The target is the flagellar protein FliT from Halieaceae, and the binder is a 91-residue minibinder. The site is a helical surface that mixes hydrophobic side chains with acidic and basic ones.

Target sequence: MEKPPGSPGAPPGQRETAPATAEDVLAVYESLLVSTRTMLSRAKQGDWDALMERESRYVIDVEELVRLERNVVFDEQQRNRKADLLELILDNDIKIRNHLLARRDELGAMIGVNRRKSSLNRTYGPADAPAAPADGSADDS

Starting binder: MIIIIIIFNVIIIVIIRIFADDDDDDDGISEMFSPESIPKLKRKLKKLLEQTEEFLKIYKKSGSKEYDALEILNENAKKFFKKIEKAAKKK

Structure prediction before any mutation:
């Protein structure tokens, strides 16, 4: 009796030869949804380090989802449920990206407000401040 | 620069790889998603692509090496989006 050649030898559970089921795949979609909810909460808090840590898990789960889904057949009800889960995941992704873009804009606005404060205090004065030219690579990429 | 974020195109890219292996036809999309869900997914994917374009502009100005990988991912996502558009029109 030869076991698998020690690759994570861990069959998925105890049924290594059993193919993944549609419900197994849907469970991964549900896990992804939970992950996006967590990441959205961290984006709202501005906890970018914690967001990045959770992202690593999210990426791994998505790669697992790809492998599982290629060999799975869904019935109509399961496809609808998958689409609903994916839609919710995408909604959260959009919201997370909105927060990321707003953070980028917020930082740019803070820089712009500082320049505008100087301009407003001076009727756009001749301040010899080469006030930081706004172009070039200084856009905070 | 401060934050380079390669978050969230992964599921789209992976779906695209599945469908790209299925050739130029959009049959795989119709089998993978119900007809009612395709318009909703199209709208959300379009929004995600727009957001990714904004991030790509940031990365391009920085000269980051991550830009090249993100650009490839974005091009693949656009190909997938075009397949979704075709599926939405053909029914």
């Amino acid at each position: 009796m030869e076991k698998p050649p020690g690759s994570p030898g861990a069959p998925p559970g105890q049924r290594e030869t059993a193919p993944a089921t549609a419900e197994d795949v849907l469970a991964v979609y549900e896990s992804l949804l939970v992950s996006t909810r967590t990441m959205l909460s961290r984006a709202k808090q501005g906890d970018w380090d914690a967001l990045m840590e959770r992202e690593s898990r999210y990426v791994i789960d998505v790669e697992e989802l790809v492998r599982l889904e290629r060999n799975v057949v869904f019935d109509e009800q399961q496809r609808n449920r998958k689409a609903d889960l994916l839609e919710l995941i995408l909604d959260n992704d959009i919201k997370i990206r909105n927060h990321l873009l707003a953070r980028r804009d917020e930082l740019g606005a803070m820089i712009g407000v500082n320049r505008r404060k100087s301009s407003l205090n001076r009727t756009y004065g001749p301040a010899d401040a080469p006030a930081a030219p706004a172009d070039g690579s200084a856009d905070d990429s | 620069m401060i934050i380079i974020i390669i978050i969230f195109n992964v599921i789209i890219i992976v779906i695209i790889r599945i469908f790209a292996d299925d050739d130029d036809d959009d049959d795989g999309i119709s089998e993978m998603f119900s007809p009612e869900s395709i318009p909703k997914l199209k709208r959300k994917l379009k929004k995600l692509l727009e957001q990714t374009e904004e991030f790509l502009k940031i990365y391009k100005k920085s000269g980051s090496k991550e830009y090249d990988a993100l650009e490839i991912l974005n091009e693949n996502a656009k190909k997938f989006f075009k397949k979704i558009e075709k599926a939405a029109k053909k029914k």

Nothing here is measured: all structures and outcomes are computed predictions. Each candidate is made from, and compared with, the best design so far, called the reference.

The first candidate is L41S, in the binder's fourth helix, where the leucine rests against the target's L86. With this swap, the predicted complex seems far more loosely bound, and the starting design remains the reference. No reliable binding arrangement emerges, so the serine's contacts are unknown. A small polar side chain may remove hydrophobic support from the interface or from the binder's own fold.

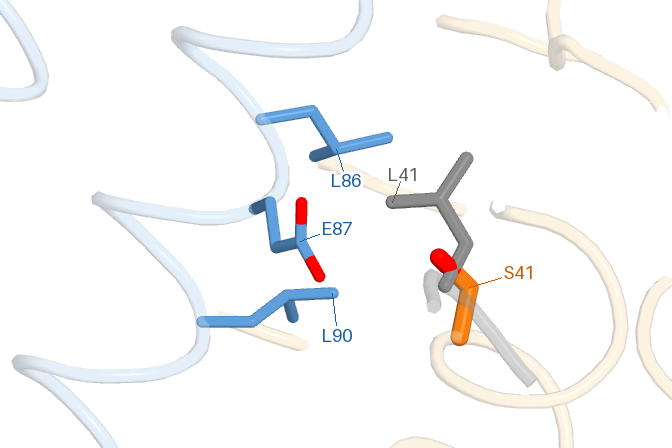
L41S beside the target's L86, E87 and L90, with the old side chain gray, the new one orange and target residues blue. In every panel, a dashed line is a polar contact in that particular model; some don't hold up in repeat predictions, and the text doesn't count them.

S37R, in the same helix, replaces a serine that only grazes the target's A83. The model suggests that this leaves the binder holding the target more tightly, and it becomes the reference. The arginine lies against A83 and E87 and forms salt bridges with D84 and E87. The binder shifts and its L41 leaves the target's L86, but a long, positive side chain reaching two acids plausibly outweighs that loss.

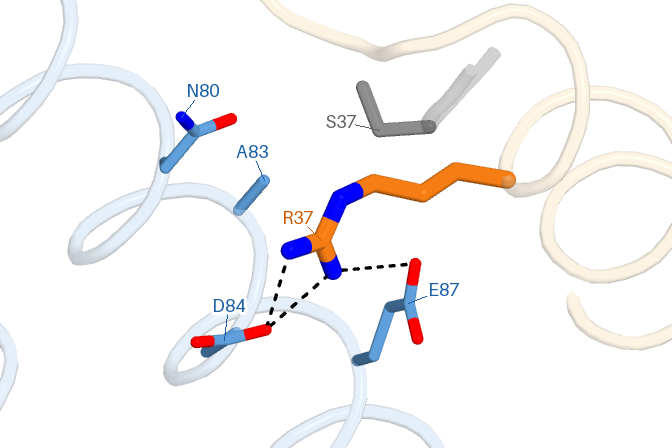
S37R with the target's N80, A83, D84 and E87.

The next candidate pairs R17L with Q51M. The binder's R17, in helix 2, sits near the like-charged target R70. Its Q51, in helix 4, lies against the target's I94, R97 and L101 and hydrogen-bonds to N98 and the I94 backbone. This binder is predicted to engage the target less tightly than the reference does, and is dropped. L17 finds no stable partner, while M51 keeps only the contacts with R97 and L101. Losing the amide's hydrogen bonds is a likely cost, though either swap could be responsible.

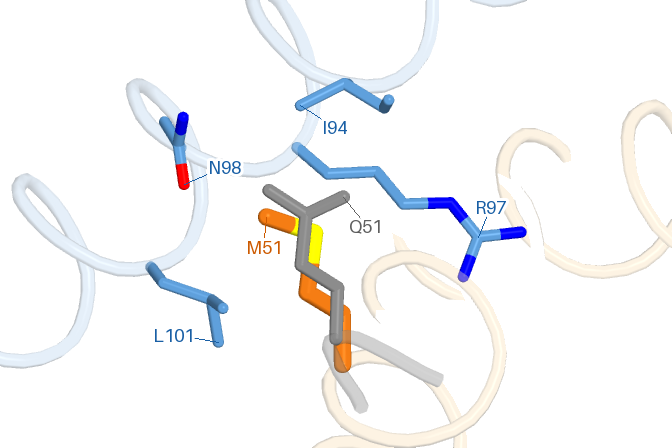
Q51M with the target's I94, R97, N98 and L101.

F8W and I11F enlarge a helix 1 residue touching the target's V59 and a helix 2 residue touching its Y58 and V62. Together they may render the binder about equally potent in the model, so the reference stands. W8 meets Y58 and makes a backbone hydrogen bond to the target's E55, but F11 has no lasting contact. Gains and losses perhaps cancel.

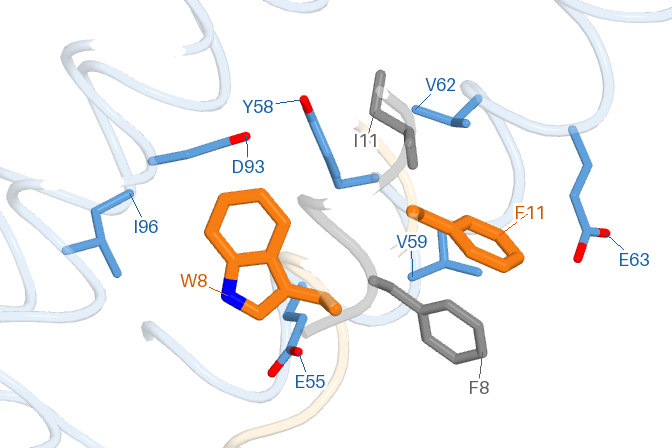
F8W and I11F with the target's E55, Y58, V59, V62, E63, D93 and I96.

V10P and I11G both fall early in helix 2, where V10 skims the target's D93 and R97, and I11 touches its Y58 and V62. This variant is a stronger predicted binder and takes over as the reference. In a shifted arrangement, P10 sits against Y58 and D93, and the G11 backbone hydrogen-bonds to D93. The binder's F55 and Y59 also reach the target's L107 and I111. Proline often suits the start of a helix and glycine lets a backbone approach closely, but their contributions cannot be separated here.

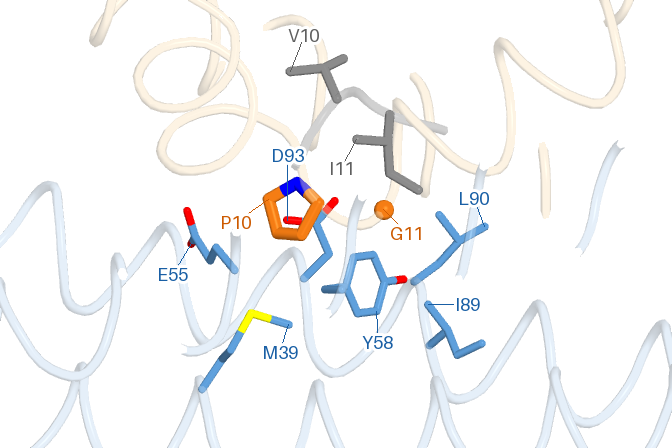
V10P and I11G with the target's M39, E55, Y58, I89, L90 and D93, the old binder overlaid on the new arrangement.

K44A and F55V shorten two helix 4 side chains. K44 forms a salt bridge with the target's D91 and touches I94, while F55 covers the target's R97, L100, L101 and L107. The modelled complex seems much more loosely bound, and both swaps are discarded. The binder moves, A44 scarcely reaches I94, and V55 has no persistent partner. Giving up a charge pair and a broad hydrophobic contact at once probably explains the drop, in unknown shares.

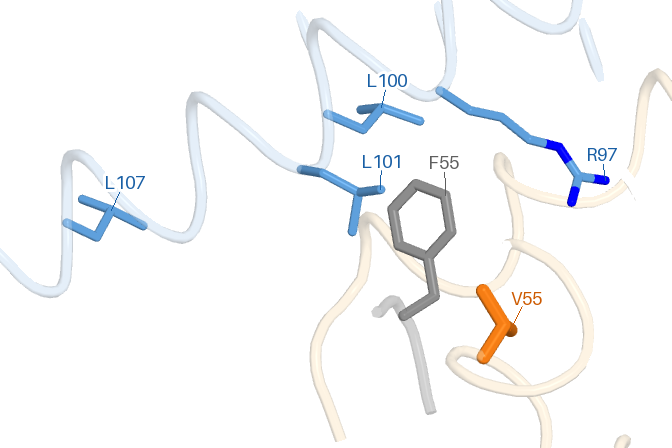
F55V with the target's R97, L100, L101 and L107.

P10N replaces the proline lying against the target's Y58 and D93. By prediction, this leaves the binder holding about as tightly, and the reference is unchanged. N10 only brushes the target's M52 and N114, but the binder resettles and its first helix finds L86 and R97. Those new contacts may compensate.

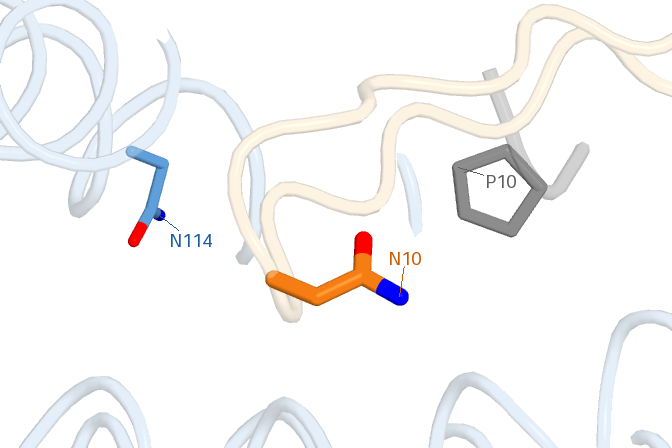
P10N with the target's N114, the old binder overlaid on the new arrangement.

F8S and I12Q put polar residues at two lightly engaged positions: F8 grazes the target's R97, and I12 its D93 and R97. This binder is expected to engage the target about as tightly as the reference, which stays. After another shift, S8 makes only glancing contacts and Q12 none that last. The old side chains apparently offer little to lose in this arrangement.

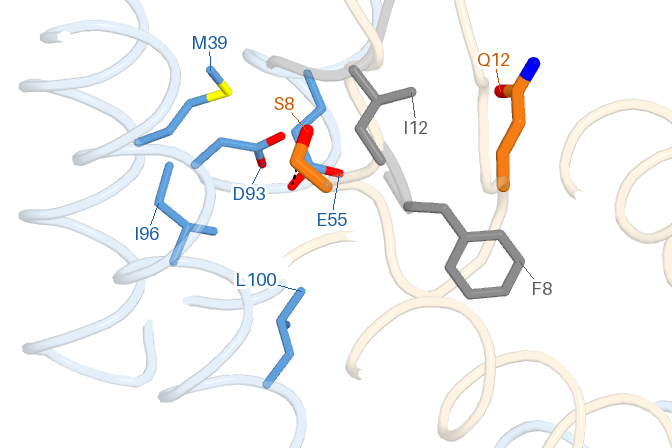
F8S and I12Q with the target's M39, E55, D93, I96 and L100, the old binder overlaid on the new arrangement.

R37N and Q51I alter two polar residues of helix 4. R37 forms salt bridges with the target's D84 and E87 and a hydrogen bond to N80, while Q51 bonds to N98 and the I94 backbone. The pair may make the binder less potent, according to the model, and is not kept. N37 hardly reaches E87, and I51 retains only nonpolar contact with the target's R97 and L101. Both sets of polar bonds vanish, so either loss could account for the result.

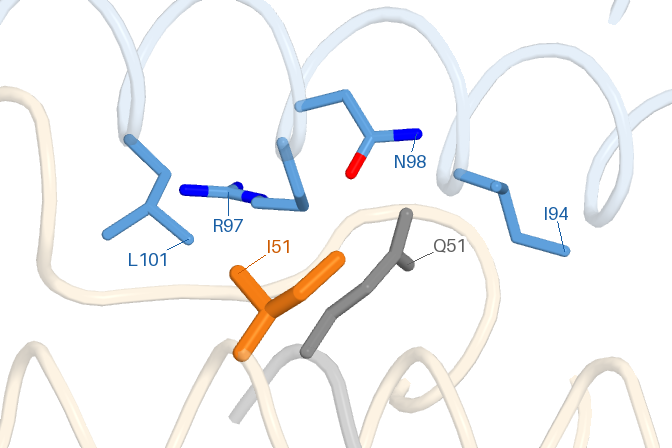
Q51I with the target's I94, R97, N98 and L101.

P10Y puts an aromatic ring where proline touches the target's Y58 and D93. The variant is a roughly equivalent binder in the prediction, so proline stays. Y10 lies against the target's M39, E55 and Y58 and hydrogen-bonds to E55, but helix 4 loses its contacts with L107 and I111. A local gain seems to be offset at a distance.

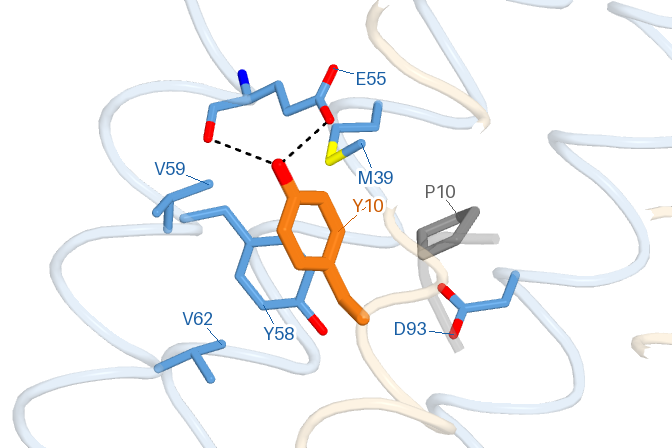
P10Y with the target's M39, E55, Y58, V59, V62 and D93.

A20E adds a charge at a helix 2 position with no regular target contact. The computed complex seems just about as tightly bound, and the reference holds. The glutamate finds no partner either, which probably explains the indifference.

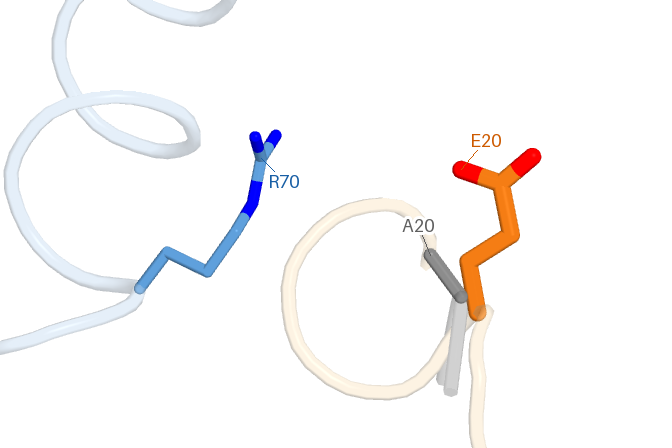
A20E with the target's R70.

I6K and F8I change helix 1, where I6 rests on the target's E55 and F8 skims its R97. They are predicted to leave binding about as tight, and neither is adopted. K6 only grazes E55, while I8 picks up the target's L100. An opposite charge nearby does not guarantee a salt bridge.

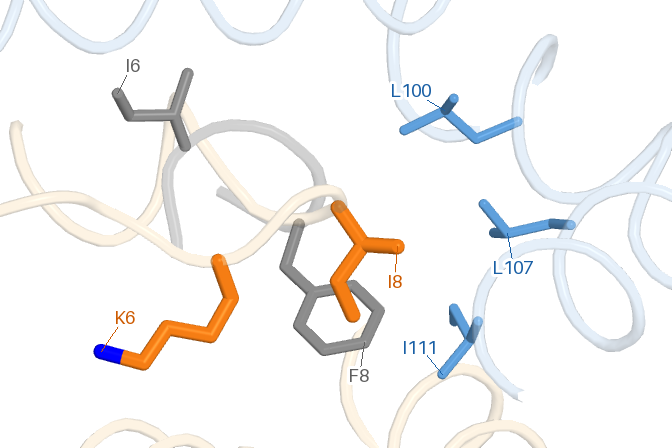
I6K and F8I with the target's L100, L107 and I111, the old binder overlaid on the new arrangement.

I7A trims a helix 1 side chain that touches the target's L107. This binder is modelled as engaging the target more tightly, and becomes the reference. A7 itself just brushes the target's R97, but the binder's F8 gains a backbone hydrogen bond to Y58, and its P10 now meets T36 and M39. Removing bulk seems to let the neighbors settle more closely.

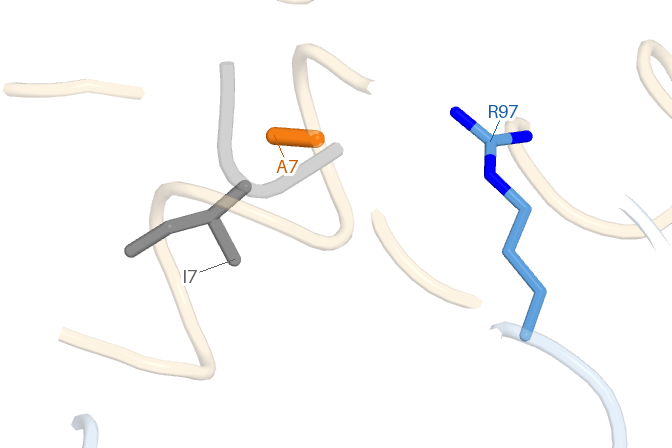
I7A with the target's R97, the old binder overlaid on the new arrangement.

K40R keeps the positive charge of a helix 4 lysine that hardly touches the target's E87. The prediction is that it may render the binder more potent, and it is carried forward as the reference. R40 lies against E87 and forms a salt bridge with it, and the binder's K44 gains one to the same acid. Arginine's longer reach and broad charged group probably make the difference.

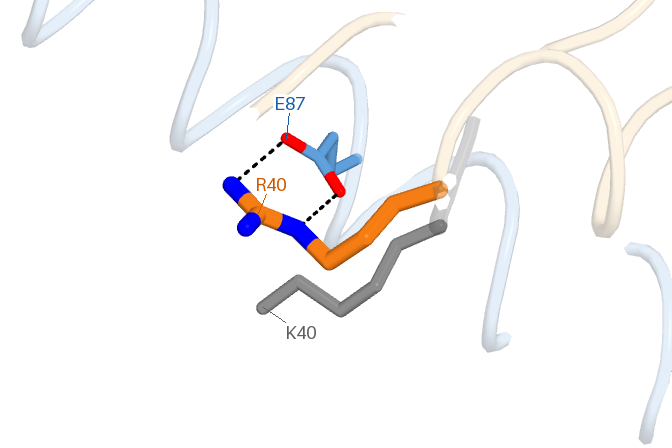
K40R with the target's E87.

F8T replaces the phenylalanine whose backbone now bonds to the target's Y58. The variant is a weaker predicted binder and is set aside. The T8 backbone bonds to the target's E55 instead, and the binder's P10, I12 and V14 lose contacts with T36, D93 and Y29, respectively. Position 8 tolerated paired swaps earlier, but in this arrangement its ring may help position the neighboring residues.

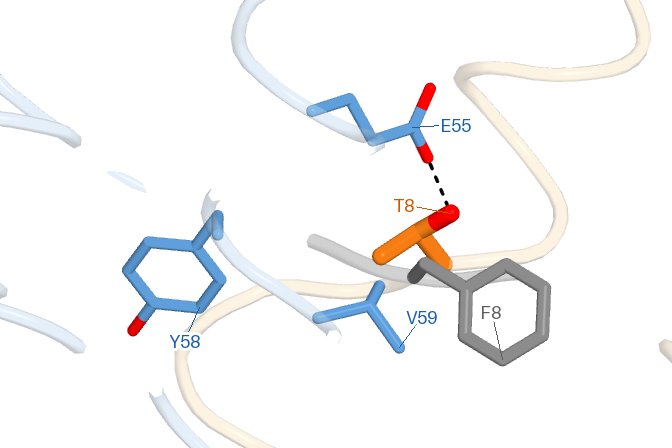
F8T with the target's E55, Y58 and V59.

F8L puts a nonaromatic hydrophobic residue at the same position, again starting from the backbone bond to the target's Y58. The predicted complex seems more loosely bound, so phenylalanine stays. L8 makes no consistent contact, and the binder's V14 and I15 lose the target's Y29 and L86, although other contacts appear. Hydrophobicity alone apparently cannot substitute for the ring's shape.

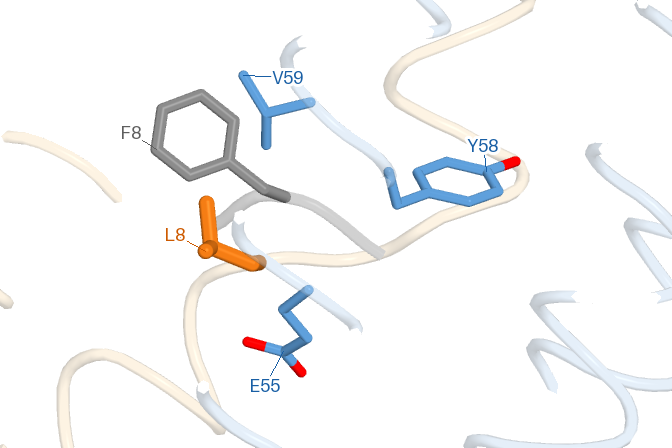
F8L with the target's E55, Y58 and V59.

I12V removes one carbon from a helix 2 residue whose backbone hydrogen-bonds to the target's D93. In the model, this leaves the binder holding less tightly, and it is not kept. V12 only skims the target's L90 and D93, the hydrogen bond disappears, and the binder's I18 leaves L65 and V66. The helix may sit differently, though the contacts do not show why so small a change would move it.

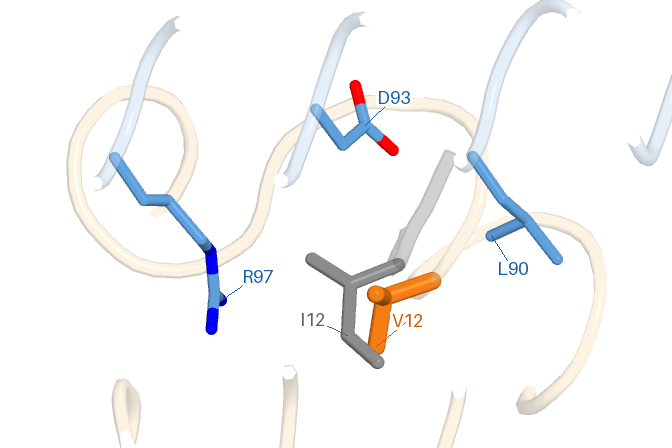
I12V with the target's L90, D93 and R97.

The best design overall is the K40R candidate, which carries I7A, V10P, I11G, S37R and K40R and is predicted to bind far more tightly than the start.

Final binder: MIIIIIAFNPGIIVIIRIFADDDDDDDGISEMFSPERIPRLKRKLKKLLEQTEEFLKIYKKSGSKEYDALEILNENAKKFFKKIEKAAKKK

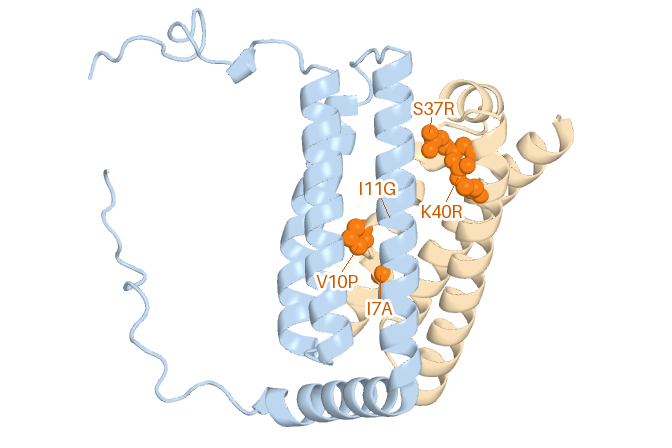
The whole final complex, with the target pale blue, the binder pale orange and the side chains that differ from the start as orange spheres.

For this target, the predictions favor a fourth helix that presents positive charge to the acids D84, E87 and D91, using arginine at binder positions 37 and 40 and lysine at 44, with leucine kept at 41. Further along, they favor glutamine at 51, bonding to the target's I94 backbone and N98, and phenylalanine at 55, covering its L100, L101 and L107. The evidence for 44, 51 and 55 comes only from paired swaps.

Where helices 1 and 2 meet, the predictions favor a small residue at 7, phenylalanine at 8 and isoleucine at 12. They also favor the proline and glycine pair at 10 and 11, with the binder's backbone bonding to the target's Y58 and D93, although position 10 accepted asparagine and tyrosine when tested. They argue against serine at 41, against stripping helix 4 of its charged, polar and aromatic contacts, and against trimming positions 8 or 12 in the final arrangement.